Student: What surface of the target does the binder cover?

Tutor: A patch of strands, loops and a little helix on a bacterial 2'-5' RNA ligase family protein, mixing aromatic rings, prolines and charged side chains. All structures and changes in binding here are computed, not measured.

Student: The target sequence is MNIRIQLSLFVPAHQRDLVEPVRRLLDPVQASLIPAHVTLCREDELVNLTSIELAARLGATEATPLKLVFGAPEVFQGHGVLLPCVGGAAEFQRLRRWVLGNISARSHPPHITLAHPRNPKADGNTPGNLDSLSSELEITFFEVSRIQQRAGLAWQVLEQFALGGAPHSDA

The starting minibinder is SYQAARAEQETQDFLRFLQREDPDLAEEVAELVEEVGVEAFAEAIEALDNQLPEGGAEDGEEYFHQILELLEAKRAALAQ

Backbone model:
Amino acid sequence: MNIRIQLSLFVPAHQRDLVEPVRRLLDPVQASLIPAHVTLCREDELVNLTSIELAARLGATEATPLKLVFGAPEVFQGHGVLLPCVGGAAEFQRLRRWVLGNISARSHPPHITLAHPRNPKADGNTPGNLDSLSSELEITFFEVSRIQQRAGLAWQVLEQFALGGAPHSDA
Amino acid sequence: SYQAARAEQETQDFLRFLQREDPDLAEEVAELVEEVGVEAFAEAIEALDNQLPEGGAEDGEEYFHQILELLEAKRAALAQ
Repeated sequence: MNIRIQLSLFVPAHQRDLVEPVRRLLDPVQASLIPAHVTLCREDELVNLTSIELAARLGATEATPLKLVFGAPEVFQGHGVLLPCVGGAAEFQRLRRWVLGNISARSHPPHITLAHPRNPKADGNTPGNLDSLSSELEITFFEVSRIQQRAGLAWQVLEQFALGGAPHSDA
Repeated sequence: SYQAARAEQETQDFLRFLQREDPDLAEEVAELVEEVGVEAFAEAIEALDNQLPEGGAEDGEEYFHQILELLEAKRAALAQ
């Protein structure tokens, strides 16, 4: 059974309209498998960490909601389209190192993928419809999600951890 | 030549994208490309793309790993 586990930062619902229409146009297959996100930790980085250990580290973090600023789309001529991070990466890297328990953890640059390199025949793999993403996008991520994919199916959320969450609501 | 320049440009675009997605994998692929050449890299991408269904690969990360496997097989074949 091909099972993959990752930690992901999903674009919050109130900001999804900033990117999801472009993702659905450029890469409808991937958009059907996972919502817009920034990958915090990939499966190879998590291979020696249990779900209990991850929950303990994520519950003990002092991290607040993670504010990232993304620049103009970068297009790689049929090999992908992404939104690069131009602000907030240092806090992202601190959260990564905290979760992984490794001060030497490699600095993985945050980004939002709009189209993956996979089908050069797909109309969405061309740069035609990026005008709605013209400048800078500030997105605040309020939770880390532990997600699982089985056999190439849609990713499923197994568990979520609030960043800077209070024990109870102020509402 | 024009074809050689295009292959080099496409290789660099792929590696730049992969560097943003997965820097460790990008380094592995770059080292293999130096061993087997950009033409072998372009062949690997074309071979994989020709096998993909109309909607493309289900998983962009798996696509990158399949490229790595094809390059490793090419390196092994050159050593024969």

Each step makes replacements in the reference, the best binder so far. Would D59N be a step backward?

Tutor: No, the prediction is more like standing still. Removing this loop charge leaves the binder as it began, without a reliable pose. The start remains the reference.

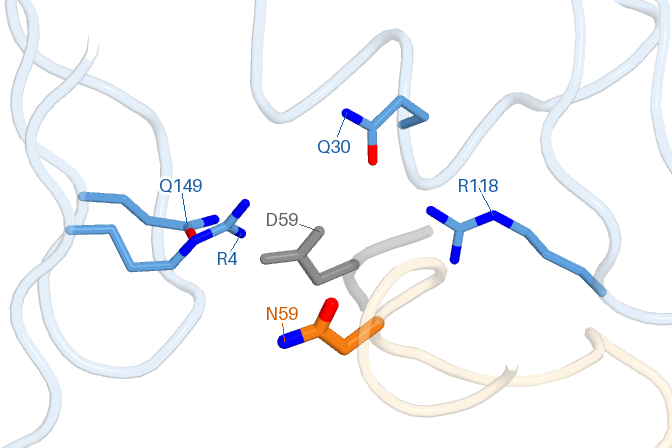
D59N near target R4, Q30, R118 and Q149, with the old side chain gray, the new one orange and target residues blue. Throughout, dashed lines are the polar contacts of just the one model drawn; the text counts only contacts that most of the models share.

Student: Does the binder bind better with D13W/R20F?

Tutor: Yes, it is predicted to, and this becomes the reference. A defined pose appears, with helix 1 laying W13 against target F76 and Q77, and F20 against target F76, L82, P109 and H111. Rings plausibly suit this largely nonpolar patch better than charges, though neither replacement earns the credit alone.

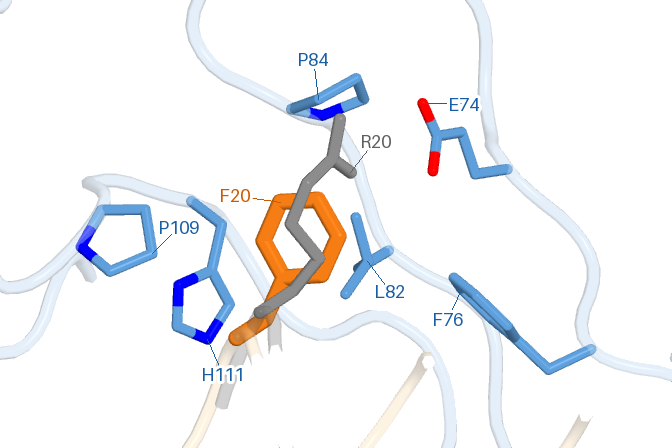
R20F with target E74, F76, L82, P84, P109 and H111.

Student: Is R16Y/E61A a gain, a loss or neutral?

Tutor: A large predicted loss. Binder R16 lies on target F76 and pairs with E74, while E61 in helix 4 forms salt bridges to target R4 and R42. With both replaced, the pose becomes uncertain, and the cause cannot be assigned.

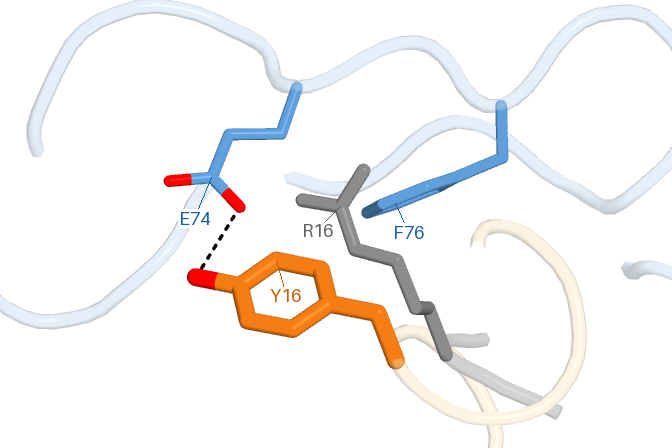
R16Y with target E74 and F76.

Student: True or false: R16Q/L52F would boost affinity.

Tutor: False; predicted affinity stays about level, so the reference stands. Q16 still rests on target F76 but loses the E74 salt bridge. Loop residue 52 goes from grazing target R118 to a backbone hydrogen bond with N119. That salt bridge may be dispensable, or other changes may compensate.

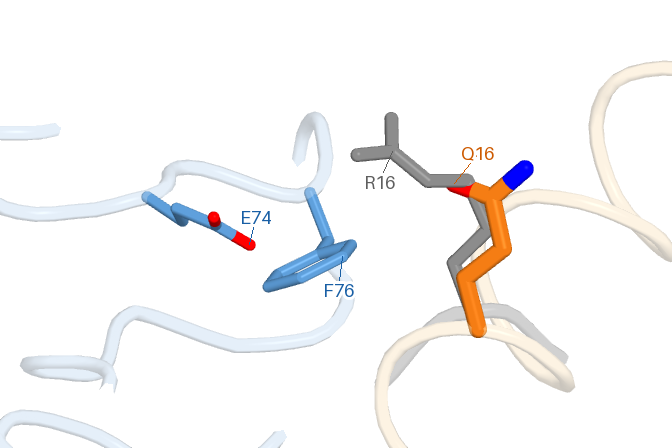
R16Q with target E74 and F76.

Student: Does T11A hurt or help?

Tutor: It helps in the prediction and joins the reference. Neither side chain has a lasting target contact, so contacts don't explain it. Alanine favors helices more than threonine does and may steady helix 1.

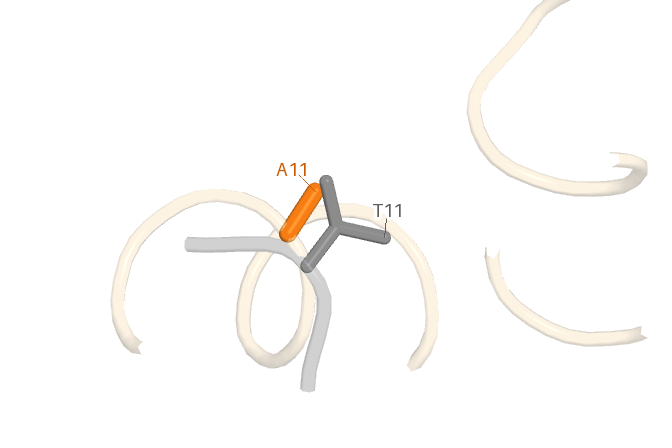
T11A, with no target residue close enough to draw.

Student: I'm thinking about P23D. Worth it?

Tutor: Probably not; binding is predicted to fall sharply. P23 in helix 2 sits against target R106 and H108. Aspartate adds a salt bridge to R106 but leaves H108, and binder E58 loses a backbone hydrogen bond to target R118. Proline's rigidity may matter more than an extra charge pair.

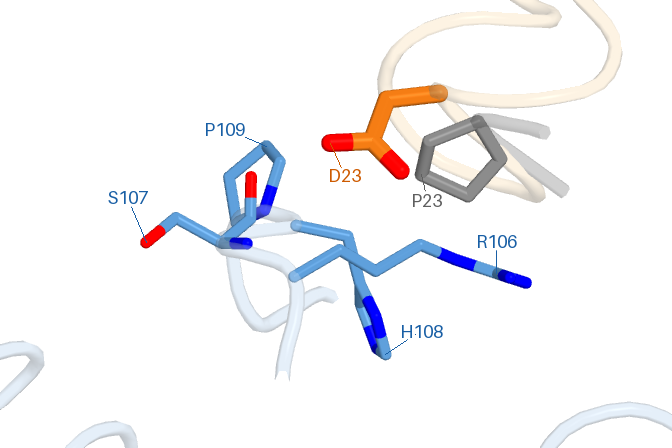
P23D with target R106, S107, H108 and P109.

Student: Would D22E be a step backward?

Tutor: Yes, predicted binding worsens greatly. Either acid in this loop pairs with target R42, but glutamate costs links elsewhere: binder F17 to target T113, E27 to R106 and E58 to R118. The longer side chain may shift how the binder sits.

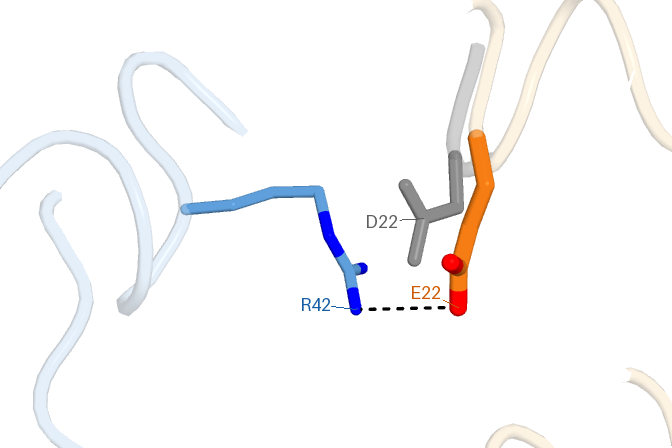
D22E with target R42.

Student: Is binding better with F14L/R16N?

Tutor: No, it is computed to be much worse. L14 keeps the phenylalanine's contact with target H79 and adds P117, and N16 stays on target F76. Yet binder E27 loses target R106, and A57 and E58 lose their backbone bonds to target R118. The damage seems to spread beyond helix 1.

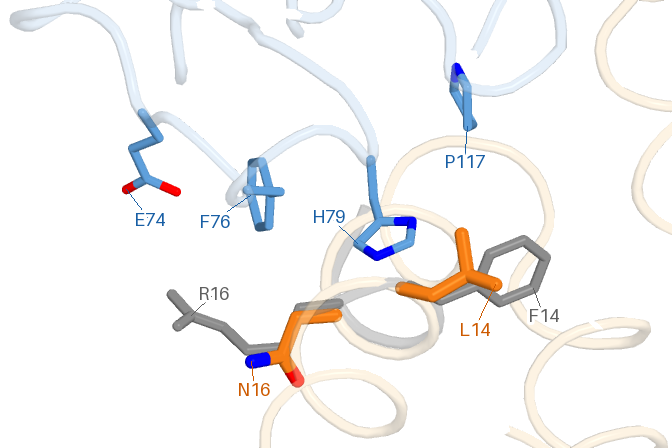
F14L/R16N with target E74, F76, H79 and P117.

Student: How would you label F14M/E61L: gain, loss or neutral?

Tutor: A large loss, as modelled. M14 still meets target H79, while L61 touches target R42 but cannot form salt bridges to it or R4. Lost ring packing or a greasy side chain among charges could each be responsible.

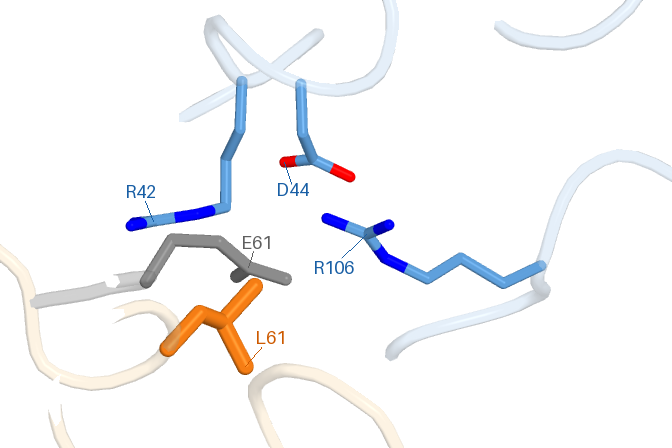
E61L with target R42, D44 and R106, the old binder laid onto the new pose.

Student: True or false: G56Y would raise affinity.

Tutor: False; predicted affinity goes down. Glycine brushes target R118 and N119, whereas tyrosine finds no steady partner, and binder A57 loses its backbone bond to R118. The loop may need glycine's flexibility.

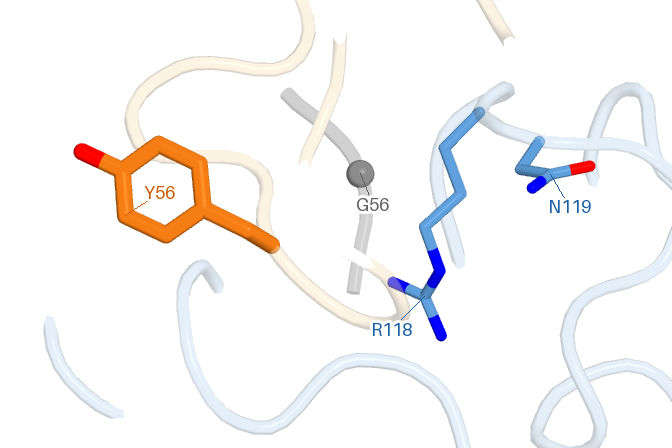
G56Y with target R118 and N119.

Student: Does Q19E/D22Y hurt or help?

Tutor: It hurts badly in the prediction. Position 19 only skims target P109 either way. Y22 leans on target R42 without the aspartate's salt bridge, and binder E61 loses its own bridge to R42. That points toward position 22, without isolating it.

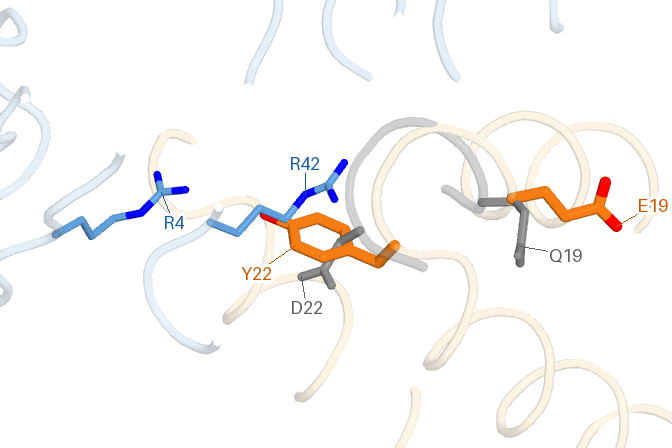
Q19E/D22Y with target R4 and R42.

Student: What about W13N/E61Q? Worth it?

Tutor: Probably, yes. A gain is predicted, making this the reference. N13 keeps target F76 and Q77 but leaves H79. Q61 gives up the salt bridges to target R4 and R42, but also the repulsion from E43. Binder E21 now packs against target H116, L52 against P120, and G55 gains a backbone bond to R118. Credit is unresolved, but neither the tryptophan nor that acid is essential.

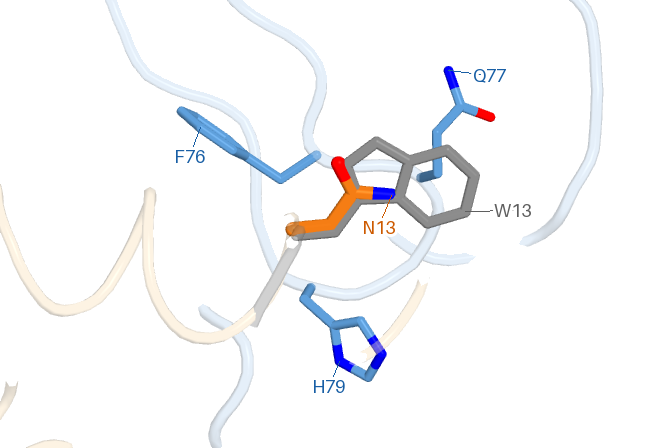
W13N with target F76, Q77 and H79.

Student: Would D22E/L52F set the binder back?

Tutor: Yes, predicted binding drops steeply. E22 keeps the salt bridge to target R42 but not the packing, F52 leaves target P120, and binder F17 and E21 both lose target H116. Since D22E alone already hurts in an earlier reference, it is the likelier cause.

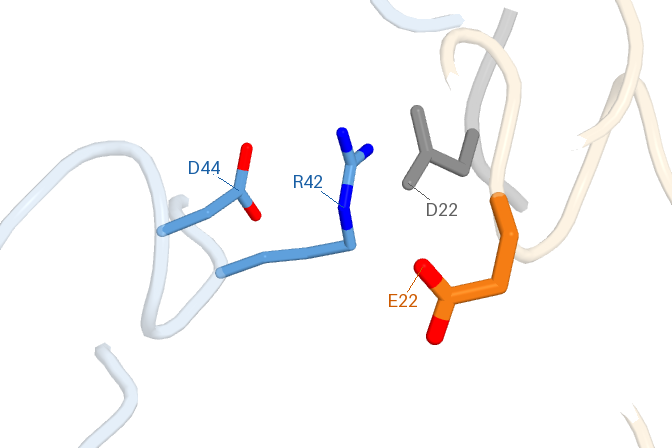
D22E with target R42 and D44.

Student: Does F17Q make it bind better?

Tutor: No, worse, by the prediction. In helix 1, F17 nestles among target F76, H79, G80, L82, H116 and P117. Glutamine loses G80, L82 and H116, suggesting that this hollow needs a broad nonpolar side chain.

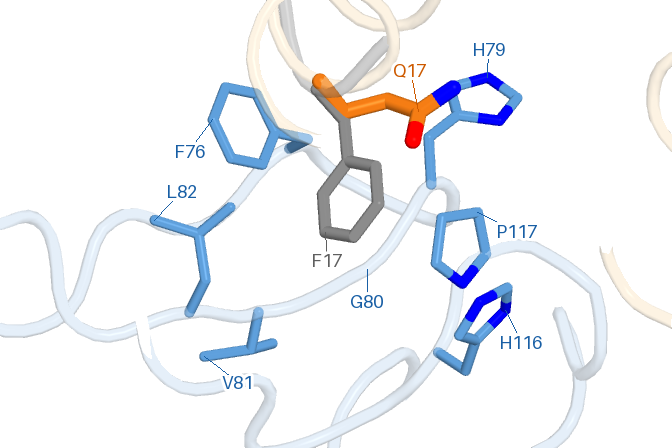
F17Q with target F76, H79, G80, V81, L82, H116 and P117.

Student: Gain, loss or neutral for Q19L/D24N?

Tutor: A predicted loss. L19 hardly reaches the target. In helix 2, N24 trades a salt bridge with target R106 for hydrogen bonds to R106 and D44, while binder L52 and G55 lose target P120 and R118. The missing charge may matter, though both replacements could contribute.

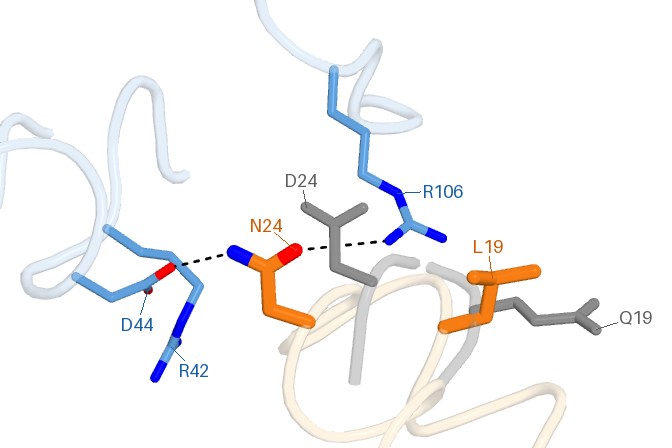
Q19L/D24N with target R42, D44 and R106.

Student: True or false: E10P/E62Y would boost affinity.

Tutor: False; computed affinity falls a long way. Binder E10 packs against and hydrogen-bonds to target H79; proline does neither and may distort helix 1. Position 62 goes from slight contact with target R4 to nothing steady. Their effects cannot be separated.

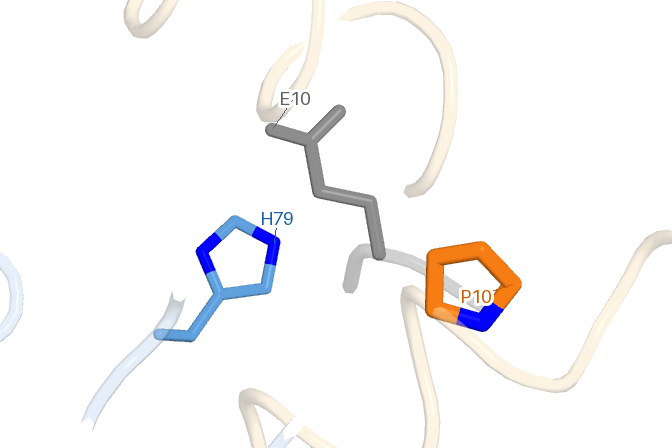
E10P with target H79.

Student: Which design is best overall?

Tutor: The one carrying T11A/D13N/R20F/E61Q, with a confident modelled interface and far better predicted binding than the start: SYQAARAEQEAQNFLRFLQFEDPDLAEEVAELVEEVGVEAFAEAIEALDNQLPEGGAEDGQEYFHQILELLEAKRAALAQ

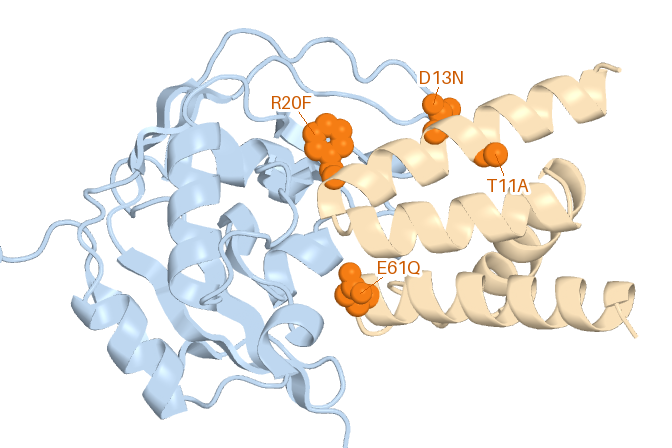
The final complex, target pale blue and binder pale orange, with side chains that differ from the start as orange spheres.

Student: So what does this target want from a binder?

Tutor: The predictions favor an aromatic core on helix 1, with F17 and F20 covering the patch around target F76 and L82, and E10 and F14 beside target H79. Binder E21, Y63 and F64 cover the target's H116 to R118 stretch.

At the rim, they favor a short acid at binder 22 for target R42, and P23, D24 and E27 around target R106. The binder loop holds target R118 through the backbone of G55 and A57, with glycine preferred at 56. Alanine suits binder 11, and neutral amides work together at 13 and 61.

They argue against lengthening D22, swapping P23 for an acid, making F17 polar or adding bulk at 56. Nonpolar residues at 61 and proline at 10 are also suspect, though seen only alongside other replacements.